# Designing a minibinder for an Erythrobacteraceae response regulator

Target response regulator, possibly a single domain: MNSEAMLRDLSVLIVEDEFIVAVGLENTFRNAGASDVTVIGNIADAWDAVRSTRFDFALLDIRLPDGYSFPLAMNLMAQEVPVVIHSGHAEIYHSARLPGIIFCPKPATPAEIVHASFKAIQFNGISKTAHLQETLH

Starting binder: MSREYFEGYSPEEKERAKRELRRDLEILKRQFERYARRLRAEGQIELAERATEVYRLLAEIFEEALSQ

A model of the two together, with the target as the first chain:
């Protein structure tokens, strides 16, 4: 599957506190066609963003400087925003089962990240293209 | 079928990791309590109950690891 347009025109939230990782993630999503990419490094600022802006997709690390992203992930899922958890310790938390969340362990290639994101969008979320058709139900 | 959470850790590394897990469990508890309170205040009772259940499952994982 060609990844060049898999995420075309999507507004993406990235919650990641490590600068180098965050830059690589931003580049990955923009290269996959995302029109807006918002990068945030802590839970408090992420809550503010989610309350003020609707995102089409979110990629979250599990642990941030000010806590865990699980309640944020649950809130996004309740708003029908697809979520990928991208963390070096994701396997410990798989048994907690947050329905509809895709886990993408670190490290991952850009292709693996885009593939996981696309799966999350297909499984739980609404892309701009799918939303416009309103035939997915 | 017990999960081995500290395979490869030295005794010192294991105790440090367990101290971090205890701290993290308290943080997680407070985060979920705050989230559930907000949901109930907004009338989202079913989601608040779901948040409590997710916390319970996470806490079971932490407690299992801490018991090793």
């Amino acid at each position: 599957m060609n990844s060049e347009a898999m995420l075309r025109d999507l507004s993406v939230l990235i919650v990641e506190d490590e600068f180098i990782v965050a830059v690589g993630l931003e580049n990955t999503f923009r290269n996959a066609g995302a029109s807006d990419v918002t990068v945030i490094g802590n839970i408090a600022d992420a809550w503010d963003a989610v309350r003020s802006t609707r995102f089409d997709f979110a990629l979250l690390d599990i642990r941030l400087p000010d806590g865990y992203s699980f309640p944020l992930a649950m809130n996004l899922m309740a708003q029908e925003v697809p979520v990928v958890i991208h963390s070096g310790h994701a396997e410990i938390y798989h048994s907690a089962r947050l329905p509809g969340i895709i886990f993408c362990p670190k490290p991952a290639t850009p292709a693996e990240i885009v593939h996981a994101s696309f799966k999350a969008i297909q499984f739980n979320g609404i892309s701009k293209t799918a939303h416009l058709q309103e035939t997915l139900h | 079928m017990s999960r081995e959470y500290f395979e490869g850790y030295s005794p010192e590394e294991k105790e440090r990791a367990k101290r971090e897990l205890r701290r993290d469990l308290e943080i997680l508890k407070r985060q979920f309590e705050r989230y559930a309170r907000r949901l109930r205040a907004e009338g989202q009772i079913e989601l608040a109950e779901r948040a409590t259940e997710v916390y319970r499952l996470l806490a079971e994982i932490f407690e299992e690891a801490l018991s090793q």

All structures and binding effects here are computed predictions, not laboratory measurements.

## The nonpolar face around target F70 and M74

What does F32V/Y35M/I61L do to the starting binder? Its F32 touches target F70, P71 and M74; Y35 meets target W47, P71, M74 and N75; and I61 meets target I92, S95 and A96.

Prediction: The effect is strongly negative, and no reliable complex emerges. Removing both rings from helix 1 probably leaves the target's nonpolar surface poorly covered.

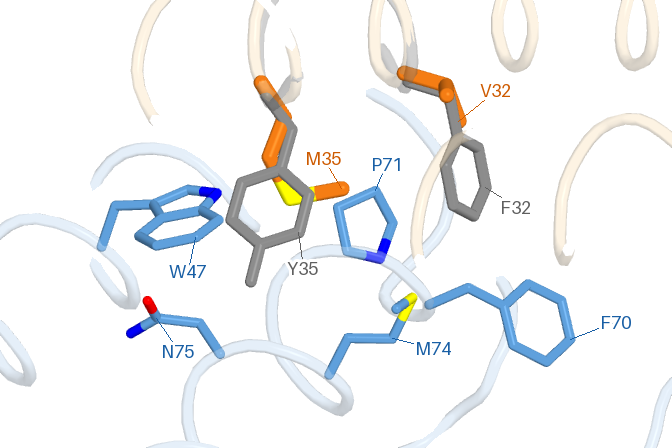
Y35M and F32V are overlaid on the earlier pose, with old side chains gray, new ones orange, and target W47, F70, P71, M74 and N75 blue. These views use one predicted model apiece and draw its polar contacts as dashes; the discussion ignores those that don't recur across predictions.

How does E33L/R38Q/L58F fare? Binder E33 has no lasting contact, R38 lies near the similarly charged target R51, and L58, on helix 2, touches target F70 and A96.

Prediction: This design is expected to hurt. Q38 hydrogen-bonds to target R51, and F58 adds target Y93 and L98 to its neighbors, so the contacts do not explain the decline.

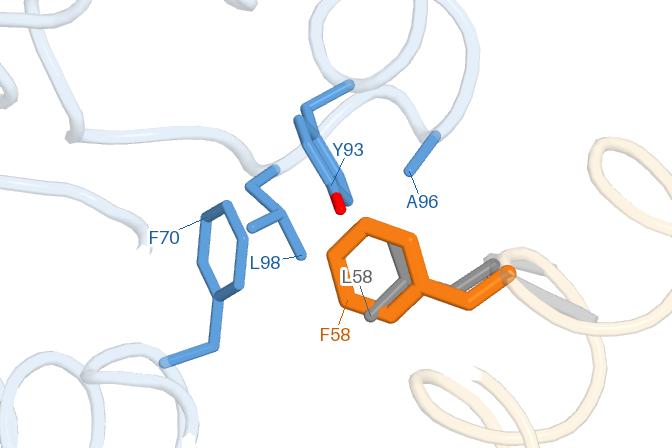
L58F is shown in the new pose with target F70, Y93, A96 and L98.

What about L28E/A51S/L58P? Binder L28 rests on target Y68, A51 on target M74, and L58 on target F70 and A96.

Prediction: The combination is very harmful, leaving the binder's position uncertain. Proline likely disrupts helix 2, while glutamate puts a charge at a nonpolar contact.

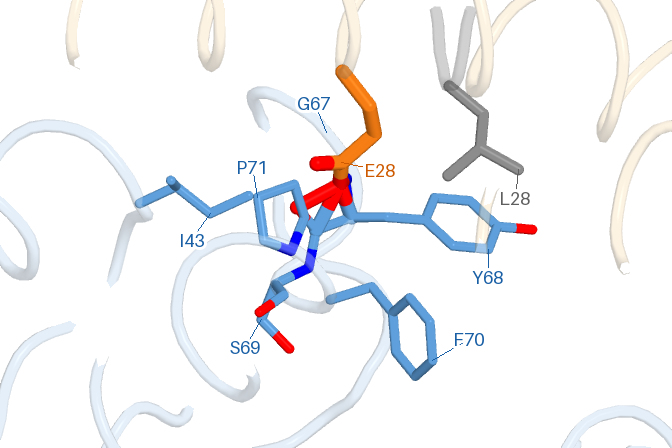
L28E appears near target G67, Y68 and F70.

What happens with L28Y/L58N/F62M? Binder L28 and F62 share target Y68, F62 also reaches target Y93, and L58 meets target F70 and A96.

Prediction: The effect is strongly negative, with no dependable binding arrangement. Polar asparagine may be a poor replacement for leucine against the ring of target F70.

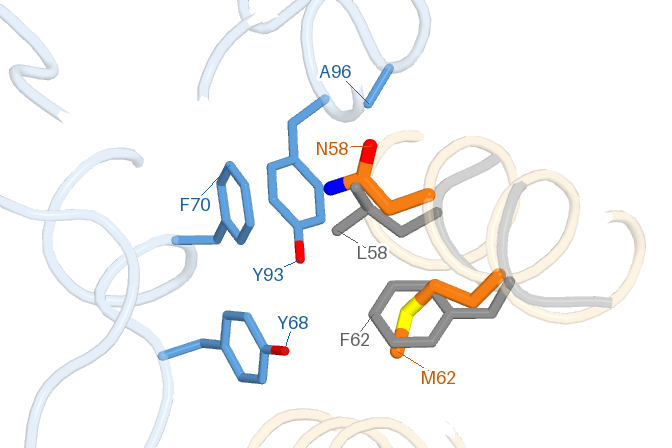
L58N and F62M are overlaid on the earlier pose beside target Y68, F70, Y93 and A96.

## The target's I92 loop and the neighboring core

How does Y35F/E46A/I61N compare? Binder Y35 lies against target W47, P71, M74 and N75, hydrogen-bonding to the N75 backbone. Binder E46 has no steady partner, and I61 touches target I92, S95 and A96.

Prediction: The effect is positive, and this becomes the best design so far, the base for what follows. F35 keeps its packing without the hydrogen bond. N61 hydrogen-bonds to target S95 and the I92 backbone, while binder L21 and F62 gain contact with target I92. A small amide may suit this loop's polar groups, though no substitution is tested alone.

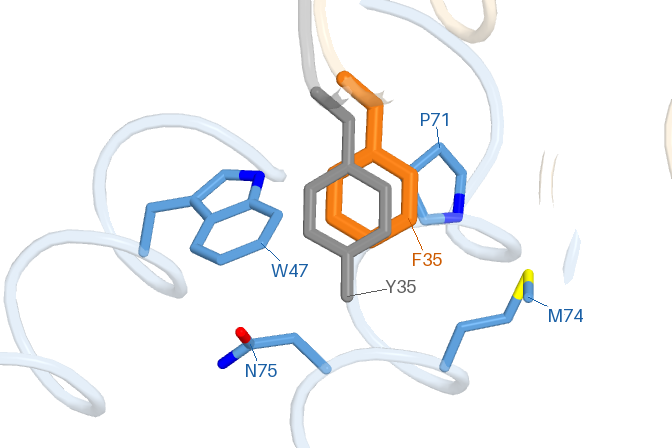
Y35F is drawn with target W47, P71, M74 and N75.

What follows from I27V/L57F/N61H? Binder I27 grazes target R63 and G67, L57 grazes target S95 and A96, and N61 hydrogen-bonds to target I92 and S95.

Prediction: These substitutions are expected to hurt greatly. F57 lies against target S95, A96 and R97, but V27 and H61 make only glancing contact. Losing the asparagine's hydrogen bonds may outweigh the added packing.

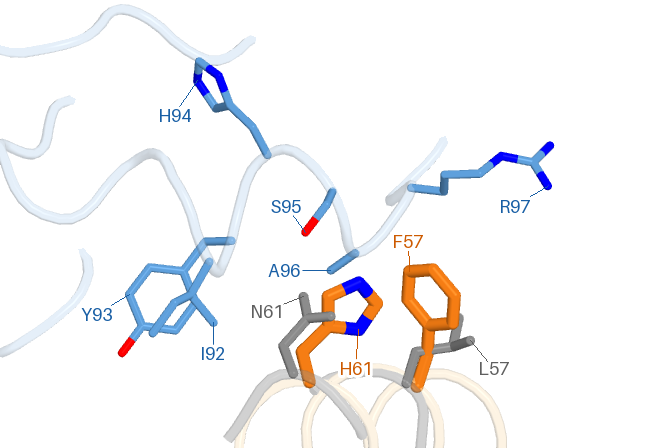
N61H and L57F face the target loop from I92 to R97.

What does F32I/E42L/N61I do? Binder F32 touches target F70 and P71, E42 has no regular contact, and N61 bonds to target I92 and S95.

Prediction: It is very harmful, and the binder cannot be placed reliably. The starting design accommodates I61, so losing the F32 ring plausibly contributes.

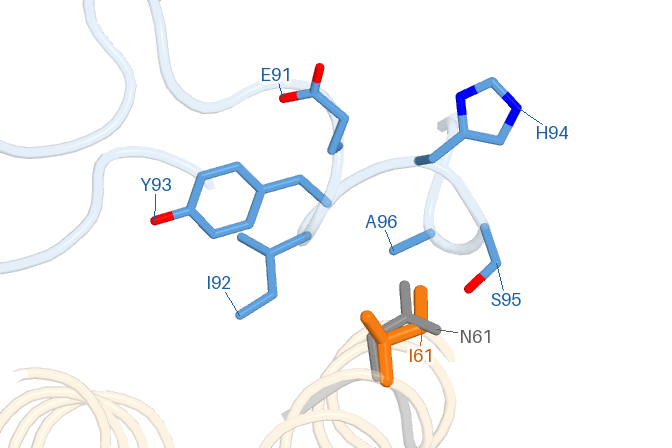
N61I is overlaid on the earlier pose beside target I92, H94 and S95.

And L21Q/R50K/A51L? Binder L21 touches target I92, while R50 and A51 both meet target M74.

Prediction: The effect is strongly negative, with no trustworthy structure to inspect. Leucine may be too large for the space alanine occupies against target M74.

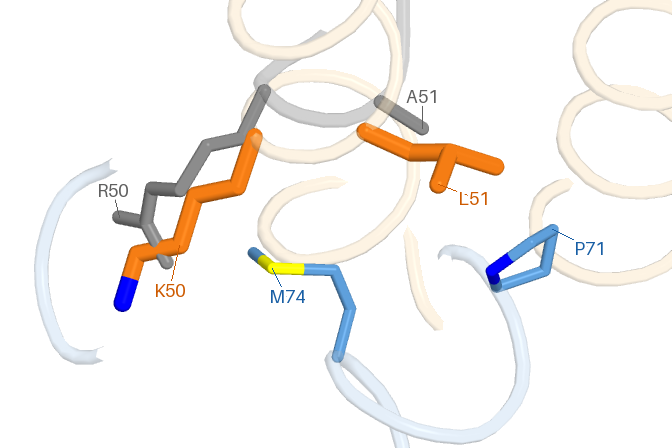
A51L and R50K appear with target P71 and M74.

How does I27V/V54P/F62R turn out? Binder I27 skims target R63 and G67, V54 touches target M74 and L98, and F62 meets target I92 and Y93.

Prediction: The design is expected to hurt badly, and its placement is unresolved. Proline probably distorts helix 2, and arginine brings charge to a nonpolar contact.

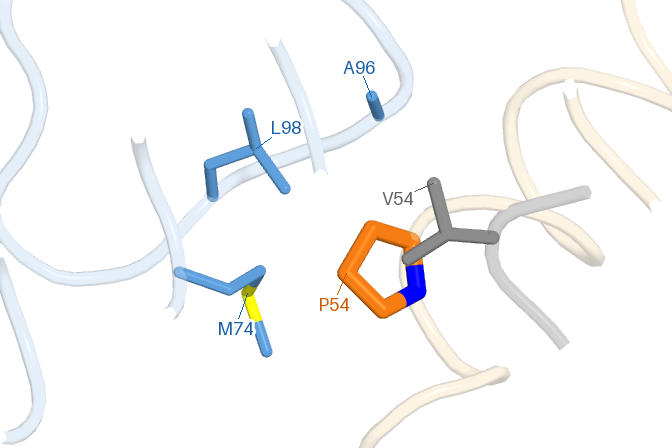
V54P is shown beside target M74, A96 and L98.

## The surfaces around target W47 and R97

What is the effect of F35L/L58K/A65V? Binder F35 covers target W47, P71, M74 and N75; L58 touches target F70, Y93 and A96; and A65 brushes target I92.

Prediction: It is strongly negative, and no clear complex emerges. Burying lysine among aromatic rings is likely costly, and L35 may cover less surface than phenylalanine.

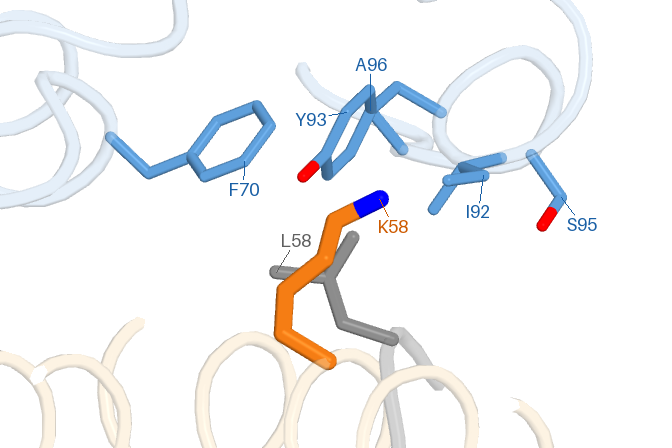
L58K is drawn among target F70, Y93 and A96.

What comes of Y5V/L28F/F35Q? Y5, in a binder loop, touches target I92, L28 meets target Y68, and F35 covers the target patch around W47 and M74.

Prediction: The set is very harmful, leaving the binding geometry in doubt. Again the ring at binder position 35 is lost, which may be part of the cause.

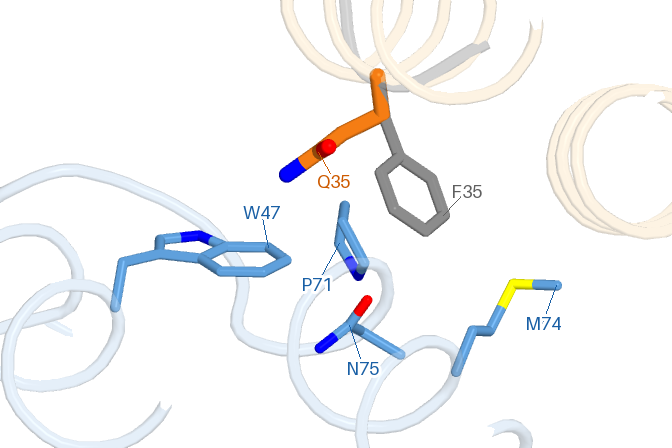
F35Q is overlaid on the earlier pose with target W47, P71, M74 and N75.

What about S2F/R38W/L57D? Binder S2 has no steady partner, R38 only brushes target W47, and L57 skims target S95 and A96.

Prediction: The set is helpful, and all three substitutions carry forward in the best design so far. F2 meets target E91, W38 rests on target W47, and D57 forms a hydrogen bond with target S95 and a salt bridge with target R97. Binder V54 gains target R97, while F32 loses target P71. The benefit probably comes from giving marginal positions matching partners, though their shares cannot be separated.

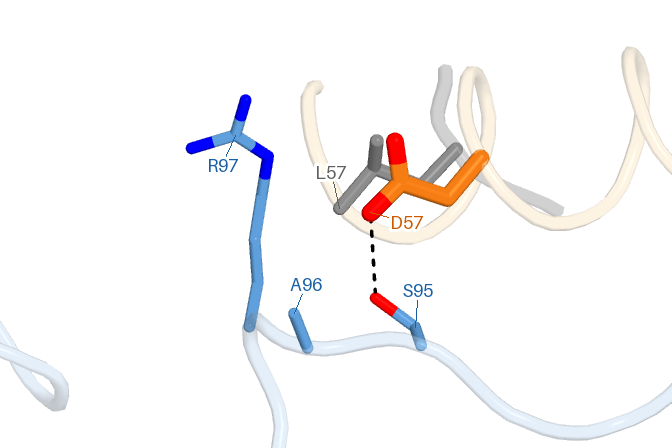
L57D appears with target S95, A96 and R97.

## The interface rim and the core beside it

How does F2Y/Y5Q/L58A fare? Binder F2 touches target E91, Y5 meets target I92, and L58 sits against target F70 and Y93.

Prediction: The effect is strongly negative, without a credible bound structure. Alanine likely leaves a gap in the core, and glutamine may cover target I92 poorly.

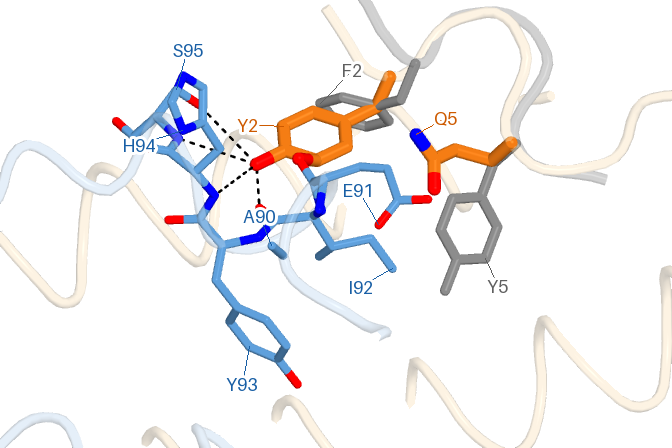
F2Y and Y5Q are shown near target E91 and I92.

What happens with D24K/L58V/N61Q? Binder D24 forms a salt bridge with target R63 and a hydrogen bond with target Y68. L58 touches target F70 and Y93, and N61 now bonds to the target backbone at I92 and H94.

Prediction: This is expected to hurt severely, and the binder finds no convincing position. Lysine probably repels target R63, while the other substitutions alter side-chain reach.

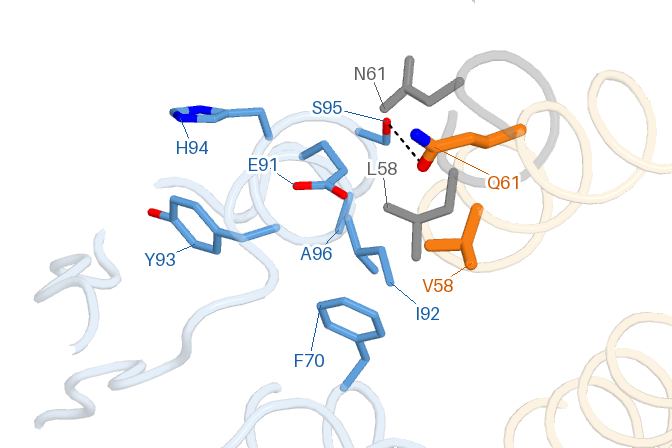
L58V and N61Q are drawn with target F70, I92, Y93 and H94.

What does F35M/W38M/F62Y change? Binder F35 and W38 share target W47, F35 also meets target P71, M74 and N75, and F62 touches target I92 and Y93.

Prediction: The design is very harmful, and its contacts cannot be assigned with confidence. Flexible methionines may be poor substitutes for flat rings against target W47.

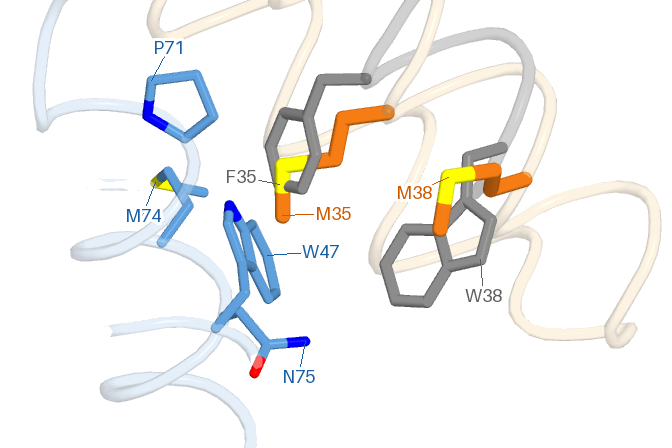
F35M and W38M appear beside target W47, P71, M74 and N75.

How does L21V/E53H/V54Y compare? Binder L21 grazes target I92, E53 forms a salt bridge with target R97, and V54 touches target M74, R97 and L98.

Prediction: The effect is strongly negative. New contacts include V21 against target I92 and Y54 against target F70. However, H53 loses the salt bridge, R50 leaves target M74, and D57 leaves target S95. The missing charge pair and crowding by tyrosine may outweigh the gains.

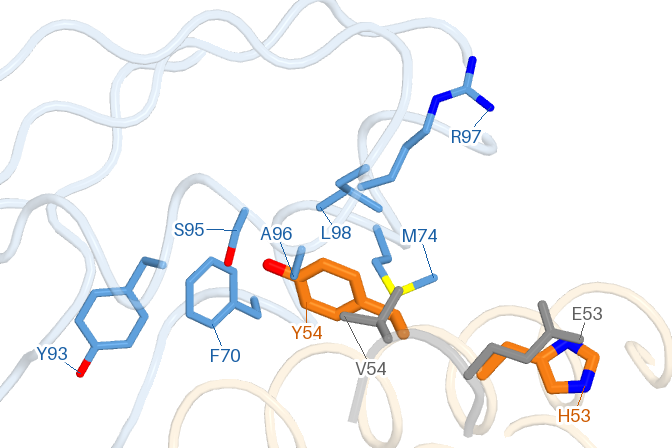
V54Y and E53H are shown with target F70, M74, S95, R97 and L98.

## What this target wants from a binder

The best design overall combines Y35F/E46A/I61N with S2F/R38W/L57D, and the predicted effect relative to the start is strongly positive.

Its sequence: MFREYFEGYSPEEKERAKRELRRDLEILKRQFERFARWLRAEGQIALAERATEVYRDLAENFEEALSQ

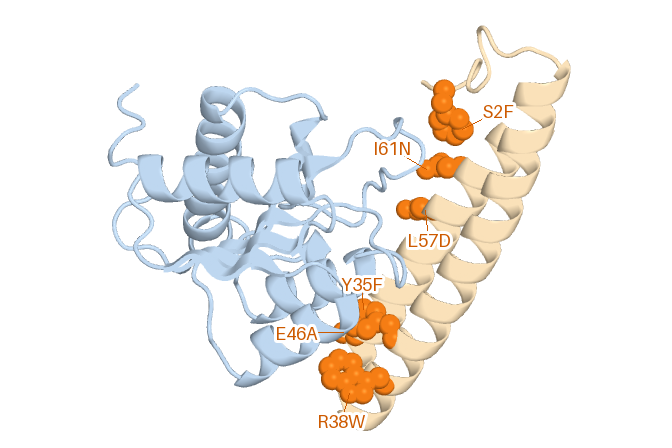
The whole complex shows the target in pale blue and the binder in pale orange, with substituted side chains as orange spheres.

Because substitutions come in groups, preferences at single positions are inferences. In the core, the predictions favor aromatic rings at binder positions 32, 35 and 38, covering target F70, M74 and W47. They also favor binder L28 against target Y68, compact A51 and V54 against target M74, and L58 and F62 around target Y93. Every design that replaces L58 fares worse.

At the rim, they favor matched polar groups: binder D24 for target R63, E53 and D57 for target R97, and N61 for the backbone of the target's I92 loop. Binder F2 and Y5 add packing on target E91 and I92.

The predictions argue against proline in helix 2, charged or polar replacements in the core, extra bulk at binder positions 51 and 54, and removing the core's rings or the acids that pair with the target's arginines.